User: The target is a MoaF-like domain-containing protein from Pseudomonadota: MENQSPDTKPLFAGRSFRVDYEGLSAHNCYAEDGATIRYEIVSGPYAGASGEARCLWQQVGDGVYAISWQEADGATVVHLDDFVRGRSRAFFTAADLSFYRMVGALTALPE
The starting design is a nanobody: EVQLVESGGRLVRTGGSLRLSCAASGYTVNSSVMGWFRQAPGKEREVVAAINPRSGSTWYADSVKGRFTISRDNAKNTVYLQMNSLKPEDTAVYYCARIRGGYGPFPSPFRADYWGQGTQVTVSS

Predicted starting complex, target first:
Amino acid sequence: MENQSPDTKPLFAGRSFRVDYEGLSAHNCYAEDGATIRYEIVSGPYAGASGEARCLWQQVGDGVYAISWQEADGATVVHLDDFVRGRSRAFFTAADLSFYRMVGALTALPE
Amino acid sequence: EVQLVESGGRLVRTGGSLRLSCAASGYTVNSSVMGWFRQAPGKEREVVAAINPRSGSTWYADSVKGRFTISRDNAKNTVYLQMNSLKPEDTAVYYCARIRGGYGPFPSPFRADYWGQGTQVTVSS
Repeated sequence: MENQSPDTKPLFAGRSFRVDYEGLSAHNCYAEDGATIRYEIVSGPYAGASGEARCLWQQVGDGVYAISWQEADGATVVHLDDFVRGRSRAFFTAADLSFYRMVGALTALPE
Repeated sequence: EVQLVESGGRLVRTGGSLRLSCAASGYTVNSSVMGWFRQAPGKEREVVAAINPRSGSTWYADSVKGRFTISRDNAKNTVYLQMNSLKPEDTAVYYCARIRGGYGPFPSPFRADYWGQGTQVTVSS
């Protein structure tokens, strides 16, 4: 018998995190099923802005996830989050095709 | 209807100061990120400074940091750009814009949904 396993929730589901990159900090809040990010920009050019997107994720290591979404303007955000070591690497492609790679701290936030 | 009207651009000498104003109508300034952009002849429009009028958070391009200050007066629904220590390289048409916020490392003109008509700043030697 092949059991249809219940979807395994990613460890970030239902939790919130701060990311701190050079020039950009945000609070990333994930829905209970891990399929929606809600974010608030803490510092950087869009400080005070918020947004929401459906995100896709894949576990790529022990406590390490690739998490991605697209902004309403077509910009693409992909980040590799190491929730064990508290580090995030992000790949951002703007709507004008400008490409940015950012590295920074990833810190869990209280419930 | 959202409208943004810039004013204050003029000819100034190198080392001089100038204050630009951006009066908004048709929406409340403190509900969106506002930015100043500039375009020199033959160049693409570039971001100069941005402000979230609700929080007061600001951002500046490296080329103007320490010389330019963005600010707002929410009661007048107006955003300002104070430009000090002006250089000939600052010569451009300056535009204000309302910017939809989002995830990203810098303000983008592609996130601007309304633009002013522009005001010319010319810095002479």
How does it sit on the target?

Expert: All structures and binding outcomes here are computed predictions, not measurements. Numbering is sequential along each chain, without an antibody scheme.

The binder's CDR3 makes most of the contacts. Its Y103 lies against target strand residues L24, A26, N28, Y39, I41, W69, E71 and V77, hydrogen bonding to N28 and, through its backbone, to Y39 and E71. Binder R111 forms salt bridges with target E71 and D73, while the backbones of binder F106 and S108 hydrogen bond to Y46 in a target loop. CDR2 meets that same loop.

User: Taking this design as the template, does predicted binding go down after F to S at position 110?

Expert: No, it goes up. The phenylalanine rests against target A95 and D96. Serine keeps the A95 contact and hydrogen bonds to target D73, so a small polar group may suit this acidic patch. Binder I99 also meets target Y46 and binder Y103 bonds to target H79, though binder R111 loses its hydrogen bond to Y46. This becomes the template.

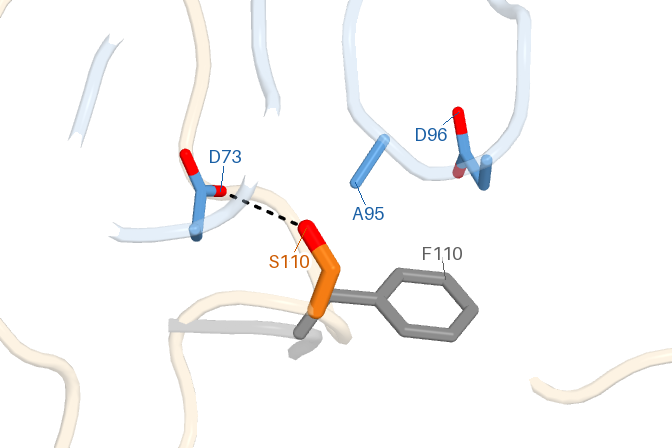
F to S at position 110, with the old side chain gray, the new one orange, and target D73, A95 and D96 blue. Each close-up shows one of several predicted models, with close polar atoms joined by dashes; only those that persist from model to model count as bonds in the text.

User: Suppose G to V at position 102 is introduced. What happens?

Expert: Little change in binding is predicted. Glycine only grazes target Y39, I41, Y46 and A49, whereas valine packs against them. However, the backbone hydrogen bonds from binder Y103 and F106 disappear, which may cancel the gain. The template stays.

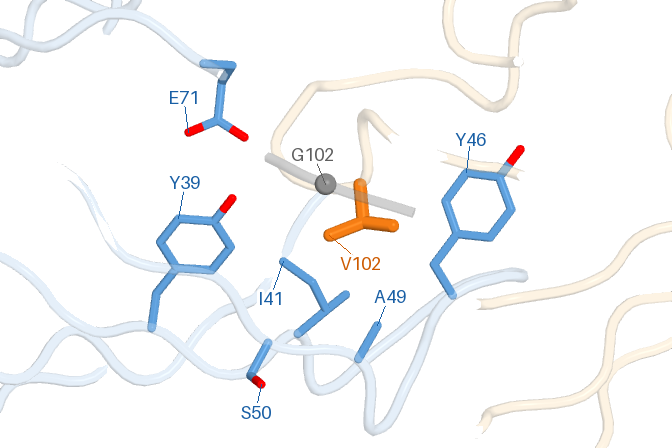
G to V at position 102, with target Y39, I41, Y46 and A49.

User: Does the variant with Y to A at position 103 and G to F at position 104 bind less well?

Expert: Yes, far less well in the prediction, with no reliable placement on the target. Alanine removes the ring that fits against the strands, and phenylalanine adds bulk where glycine just brushes target L24, Y46 and F92. Either could be responsible.

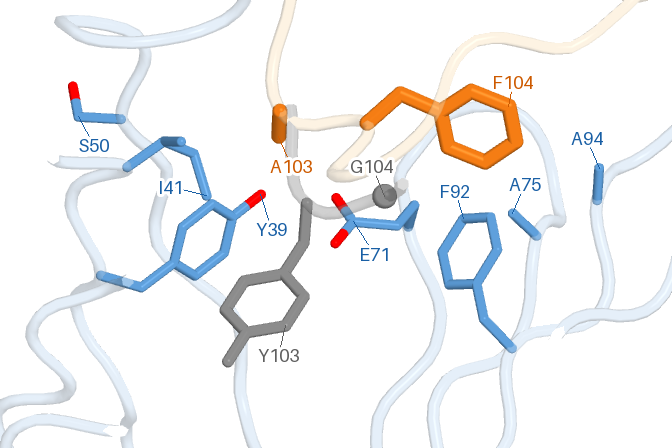
Y to A at position 103 and G to F at position 104, with target Y39, I41, E71 and F92.

User: Is it a worse binder after N to W at position 52?

Expert: Yes, it is predicted to be far worse. The asparagine, in CDR2, hydrogen bonds to the backbone of target A47. Tryptophan leaves the pose uncertain, perhaps because its large ring cannot fit beside that loop.

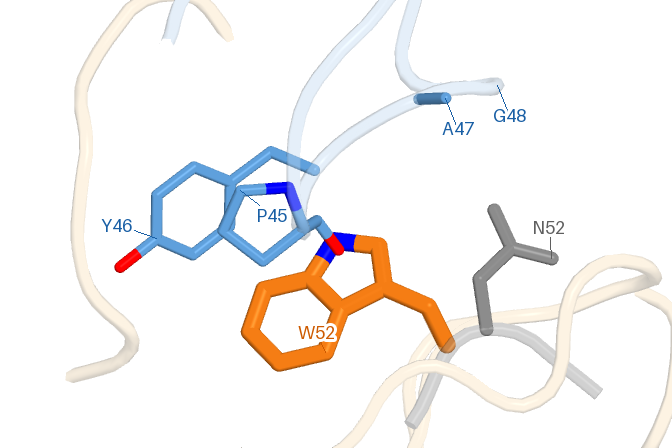
N to W at position 52, beside target P45, Y46, A47 and G48.

User: How does S to W at position 108 with R to M at position 111 fare?

Expert: Much worse, as modelled, and no dependable complex emerges. Methionine cannot replace the arginine's salt bridges to target E71 and D73. Tryptophan might also disturb the backbone bond from binder position 108 to target Y46.

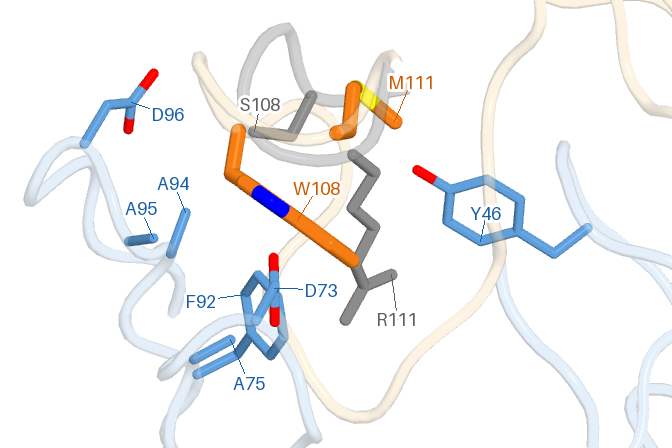
S to W at position 108 and R to M at position 111, laid onto the template's pose, with target Y46, D73 and F92.

User: Do R to G at position 100 and F to L at position 106 make the binder stick better?

Expert: No, predicted binding falls sharply, and the pose is unresolved. Binder R100 only skims target Y46, but glycine could loosen CDR3. Leucine replaces a ring that lies on target F92 and Y100. These effects cannot be separated here.

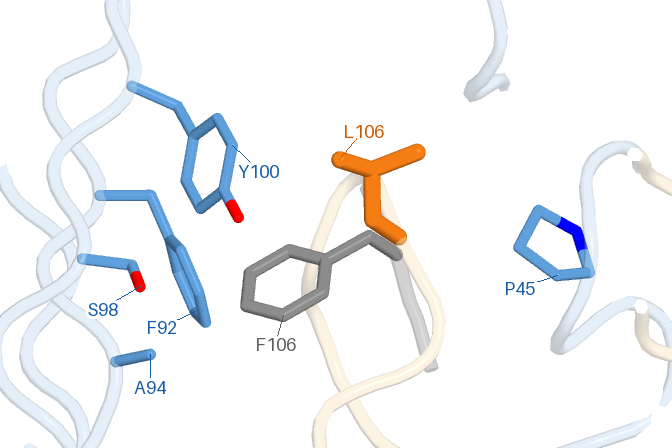
F to L at position 106, with target P45, F92 and Y100.

User: Does binding drop with V to L at position 33, S to L at position 57 and W to K at position 59?

Expert: Yes, it is predicted to drop. In CDR1, L33 adds target P45 to the valine's contact with target Y46. Binder position 57 stays marginal, and K59 hardly reaches P45, where the tryptophan packs. Losing that ring against proline is a plausible cause, though binder I99 also leaves Y46.

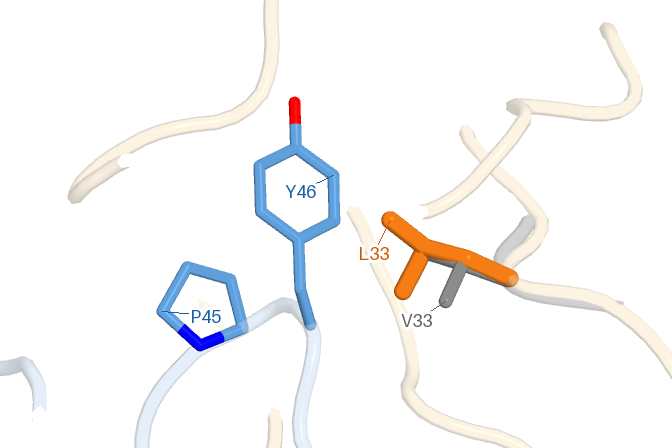
V to L at position 33, beside target P45 and Y46.

User: What would G to Y at position 101 do?

Expert: It is expected to weaken binding greatly. The glycine makes only glancing contact with target Y46 and A49, yet tyrosine leaves no trustworthy pose. CDR3 may need glycine's small size or backbone freedom here.

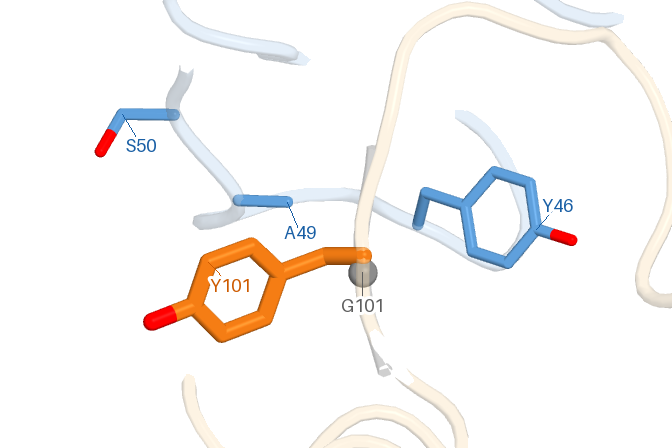
G to Y at position 101, with target Y46, A49 and S50.

User: Does the variant with N to A at position 52 and F to V at position 106 bind less well than the template?

Expert: No, it is predicted to bind better, and becomes the template. Alanine gives up the hydrogen bond to target A47. Valine keeps the backbone bond to target Y46 and the packing on target Y100, but loses target F92. The contacts do not explain the gain, though they suggest that neither the asparagine's bond nor the ring is essential.

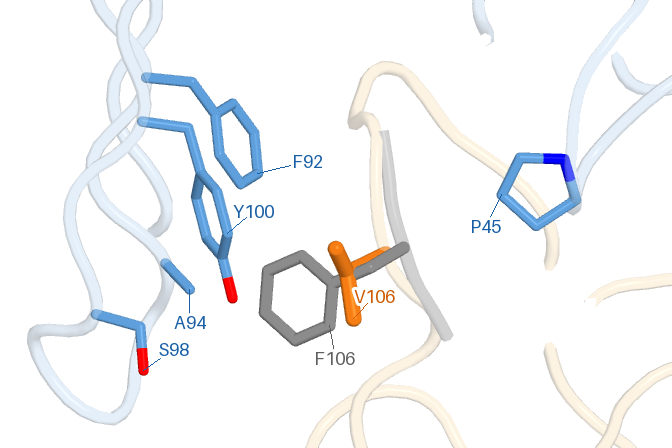
F to V at position 106, with target P45, F92 and Y100.

User: Is the binder worse after Y to A at position 103, G to I at position 104 and R to N at position 111?

Expert: Yes, far worse by prediction, and it cannot be placed reliably. The tyrosine ring and the arginine's charge go together, while isoleucine may crowd the space near target L24 and F92.

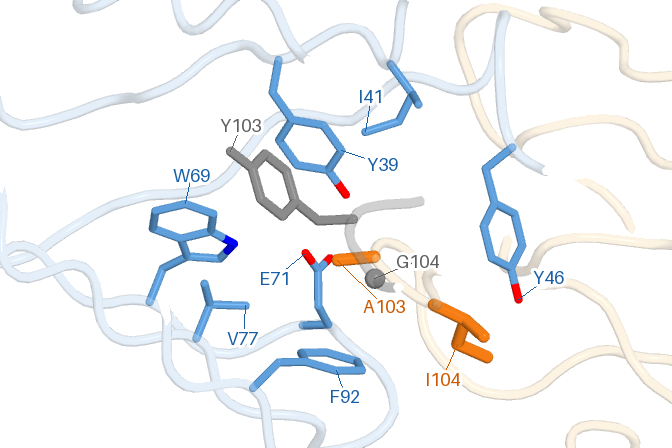
Y to A at position 103 and G to I at position 104, with target Y39, W69, E71 and F92.

User: How do R to V at position 100, Y to A at position 103 and R to K at position 111 fare together?

Expert: The computed result is far worse, with no settled pose. Lysine keeps a positive charge for target E71 and D73, but that does not rescue a variant lacking both the tyrosine's strand contacts and binder R100.

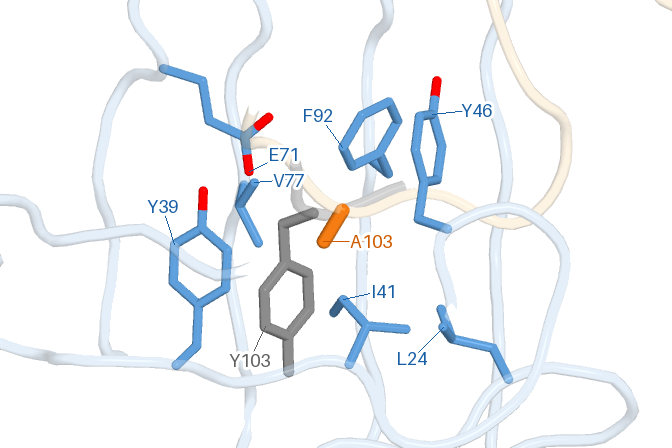
Y to A at position 103, with target L24, Y39, I41 and E71.

User: Does binding improve with W to S at position 59, R to Q at position 100 and G to R at position 101?

Expert: No, modelled binding is much weaker, and the arrangement is unclear. Serine removes the ring on target P45, and arginine adds bulk near target Y46 and A49. That fits a need for glycine at binder position 101, without isolating it.

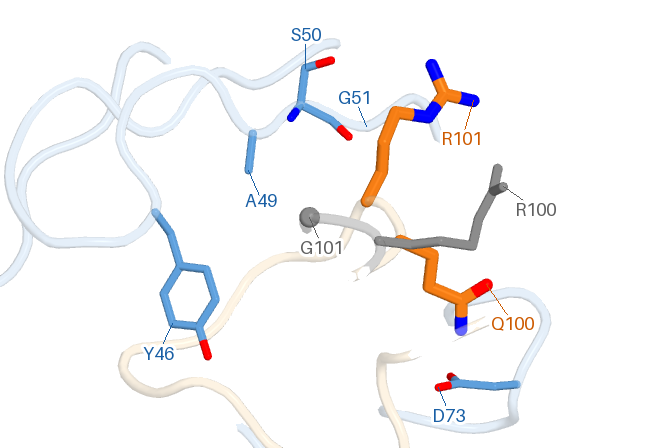
R to Q at position 100 and G to R at position 101, with target Y46, A49 and D73.

User: Does binding go down after Y to G at position 103 and R to K at position 111?

Expert: Yes, steeply in the prediction, leaving no credible pose. Glycine offers no side chain to the target's strands, and lysine may not span target E71 and D73 as arginine's broader charged group does.

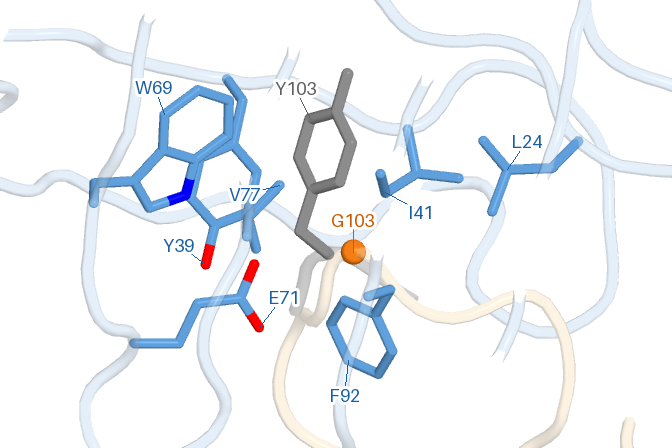
Y to G at position 103, with target L24, Y39, W69 and V77.

User: Suppose G to V at position 102 comes with Y to L at position 103. What then?

Expert: Binding is expected to weaken greatly, and the placement is uncertain. The valine alone is neutral on an earlier template, which points to the leucine. Although hydrophobic, it lacks tyrosine's flat ring and the hydroxyl for bonding to target N28.

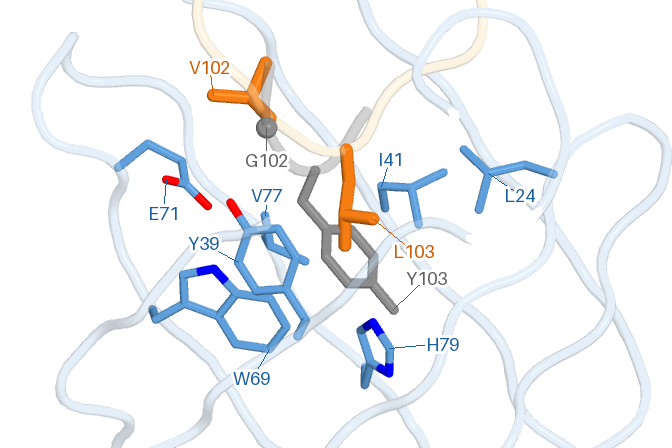
G to V at position 102 and Y to L at position 103, with target Y39, I41, W69 and H79.

User: Does the variant with S to N at position 55 bind less well?

Expert: No, about as well, as modelled. This CDR2 serine only brushes target A47, and asparagine makes no lasting contact, so little seems at stake. The template is unchanged.

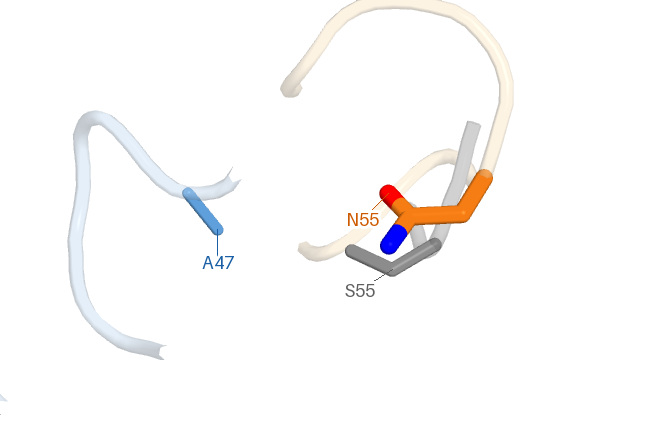
S to N at position 55, near target A47.

User: Is it a worse binder after R to S at position 100?

Expert: Yes, it is predicted to bind worse. The arginine scarcely meets target Y46 and serine has no stable contact, but binder R111 loses its salt bridge to target E71. Binder R100 may therefore help indirectly, by holding CDR3 in shape.

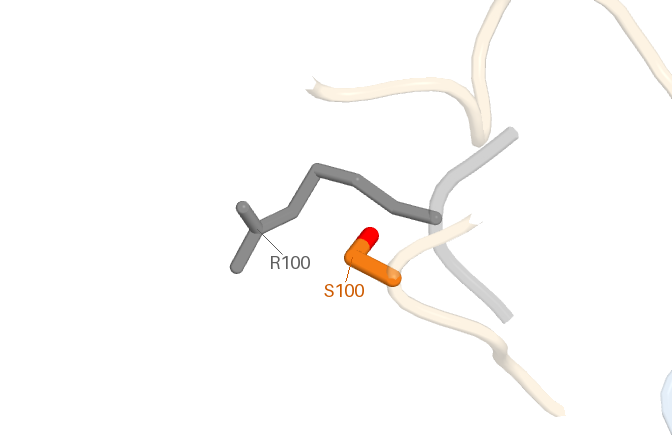
R to S at position 100, with no target residue close enough to draw.

User: How does the variant with S to D at position 31, V to T at position 33 and P to E at position 109 fare?

Expert: It fares better in the prediction and becomes the template. Valine packs against target Y46, whereas the similarly sized threonine offers a hydroxyl and hydrogen bonds to the backbone of target P45. Binder I99 also regains contact with Y46. Binder positions 31 and 109 make no steady contact before or after, so the new bond is a plausible contributor, but it is not tested alone.

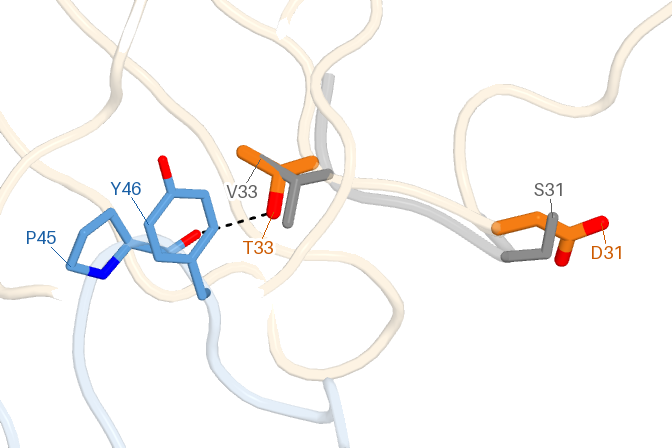
S to D at position 31 and V to T at position 33, with target P45 and Y46.

User: Which design is best overall?

Expert: The best is that latest template: EVQLVESGGRLVRTGGSLRLSCAASGYTVNDSTMGWFRQAPGKEREVVAAIAPRSGSTWYADSVKGRFTISRDNAKNTVYLQMNSLKPEDTAVYYCARIRGGYGPVPSESRADYWGQGTQVTVSS

It differs from the start by D31, T33, A52, V106, E109 and S110. Its predicted binding is far better than the start's, with moderate confidence in the modelled interface.

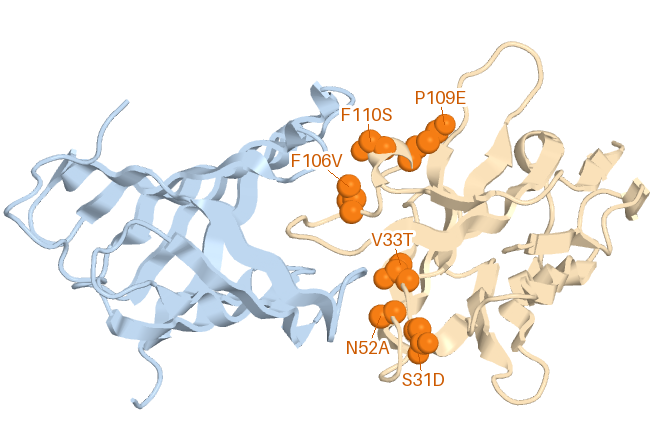
The whole final complex, with the target pale blue, the binder pale orange and side chains that differ from the start as orange spheres.

User: What does this target want from a binder?

Expert: The predictions favor a tyrosine at binder position 103, packed against the target's strands and bonded to target N28, and an arginine at 111, paired with target E71 and D73. Neither is changed alone, but every variant replacing either fares far worse.

Around them, binder P105 and V106 supply nonpolar contact with target Y100. The target loop from P45 to A47 is held by packing from binder A52, W59, I99 and P107, and by backbone bonds from binder V106 and S108. Small hydroxyl side chains appear to suit binder position 110, beside target D73, and, less certainly, position 33.

The predictions also favor keeping binder R100 and G101 despite their sparse contacts. They argue against large rings at binder positions 52 and 101, and suggest no benefit from extra packing that costs backbone hydrogen bonds.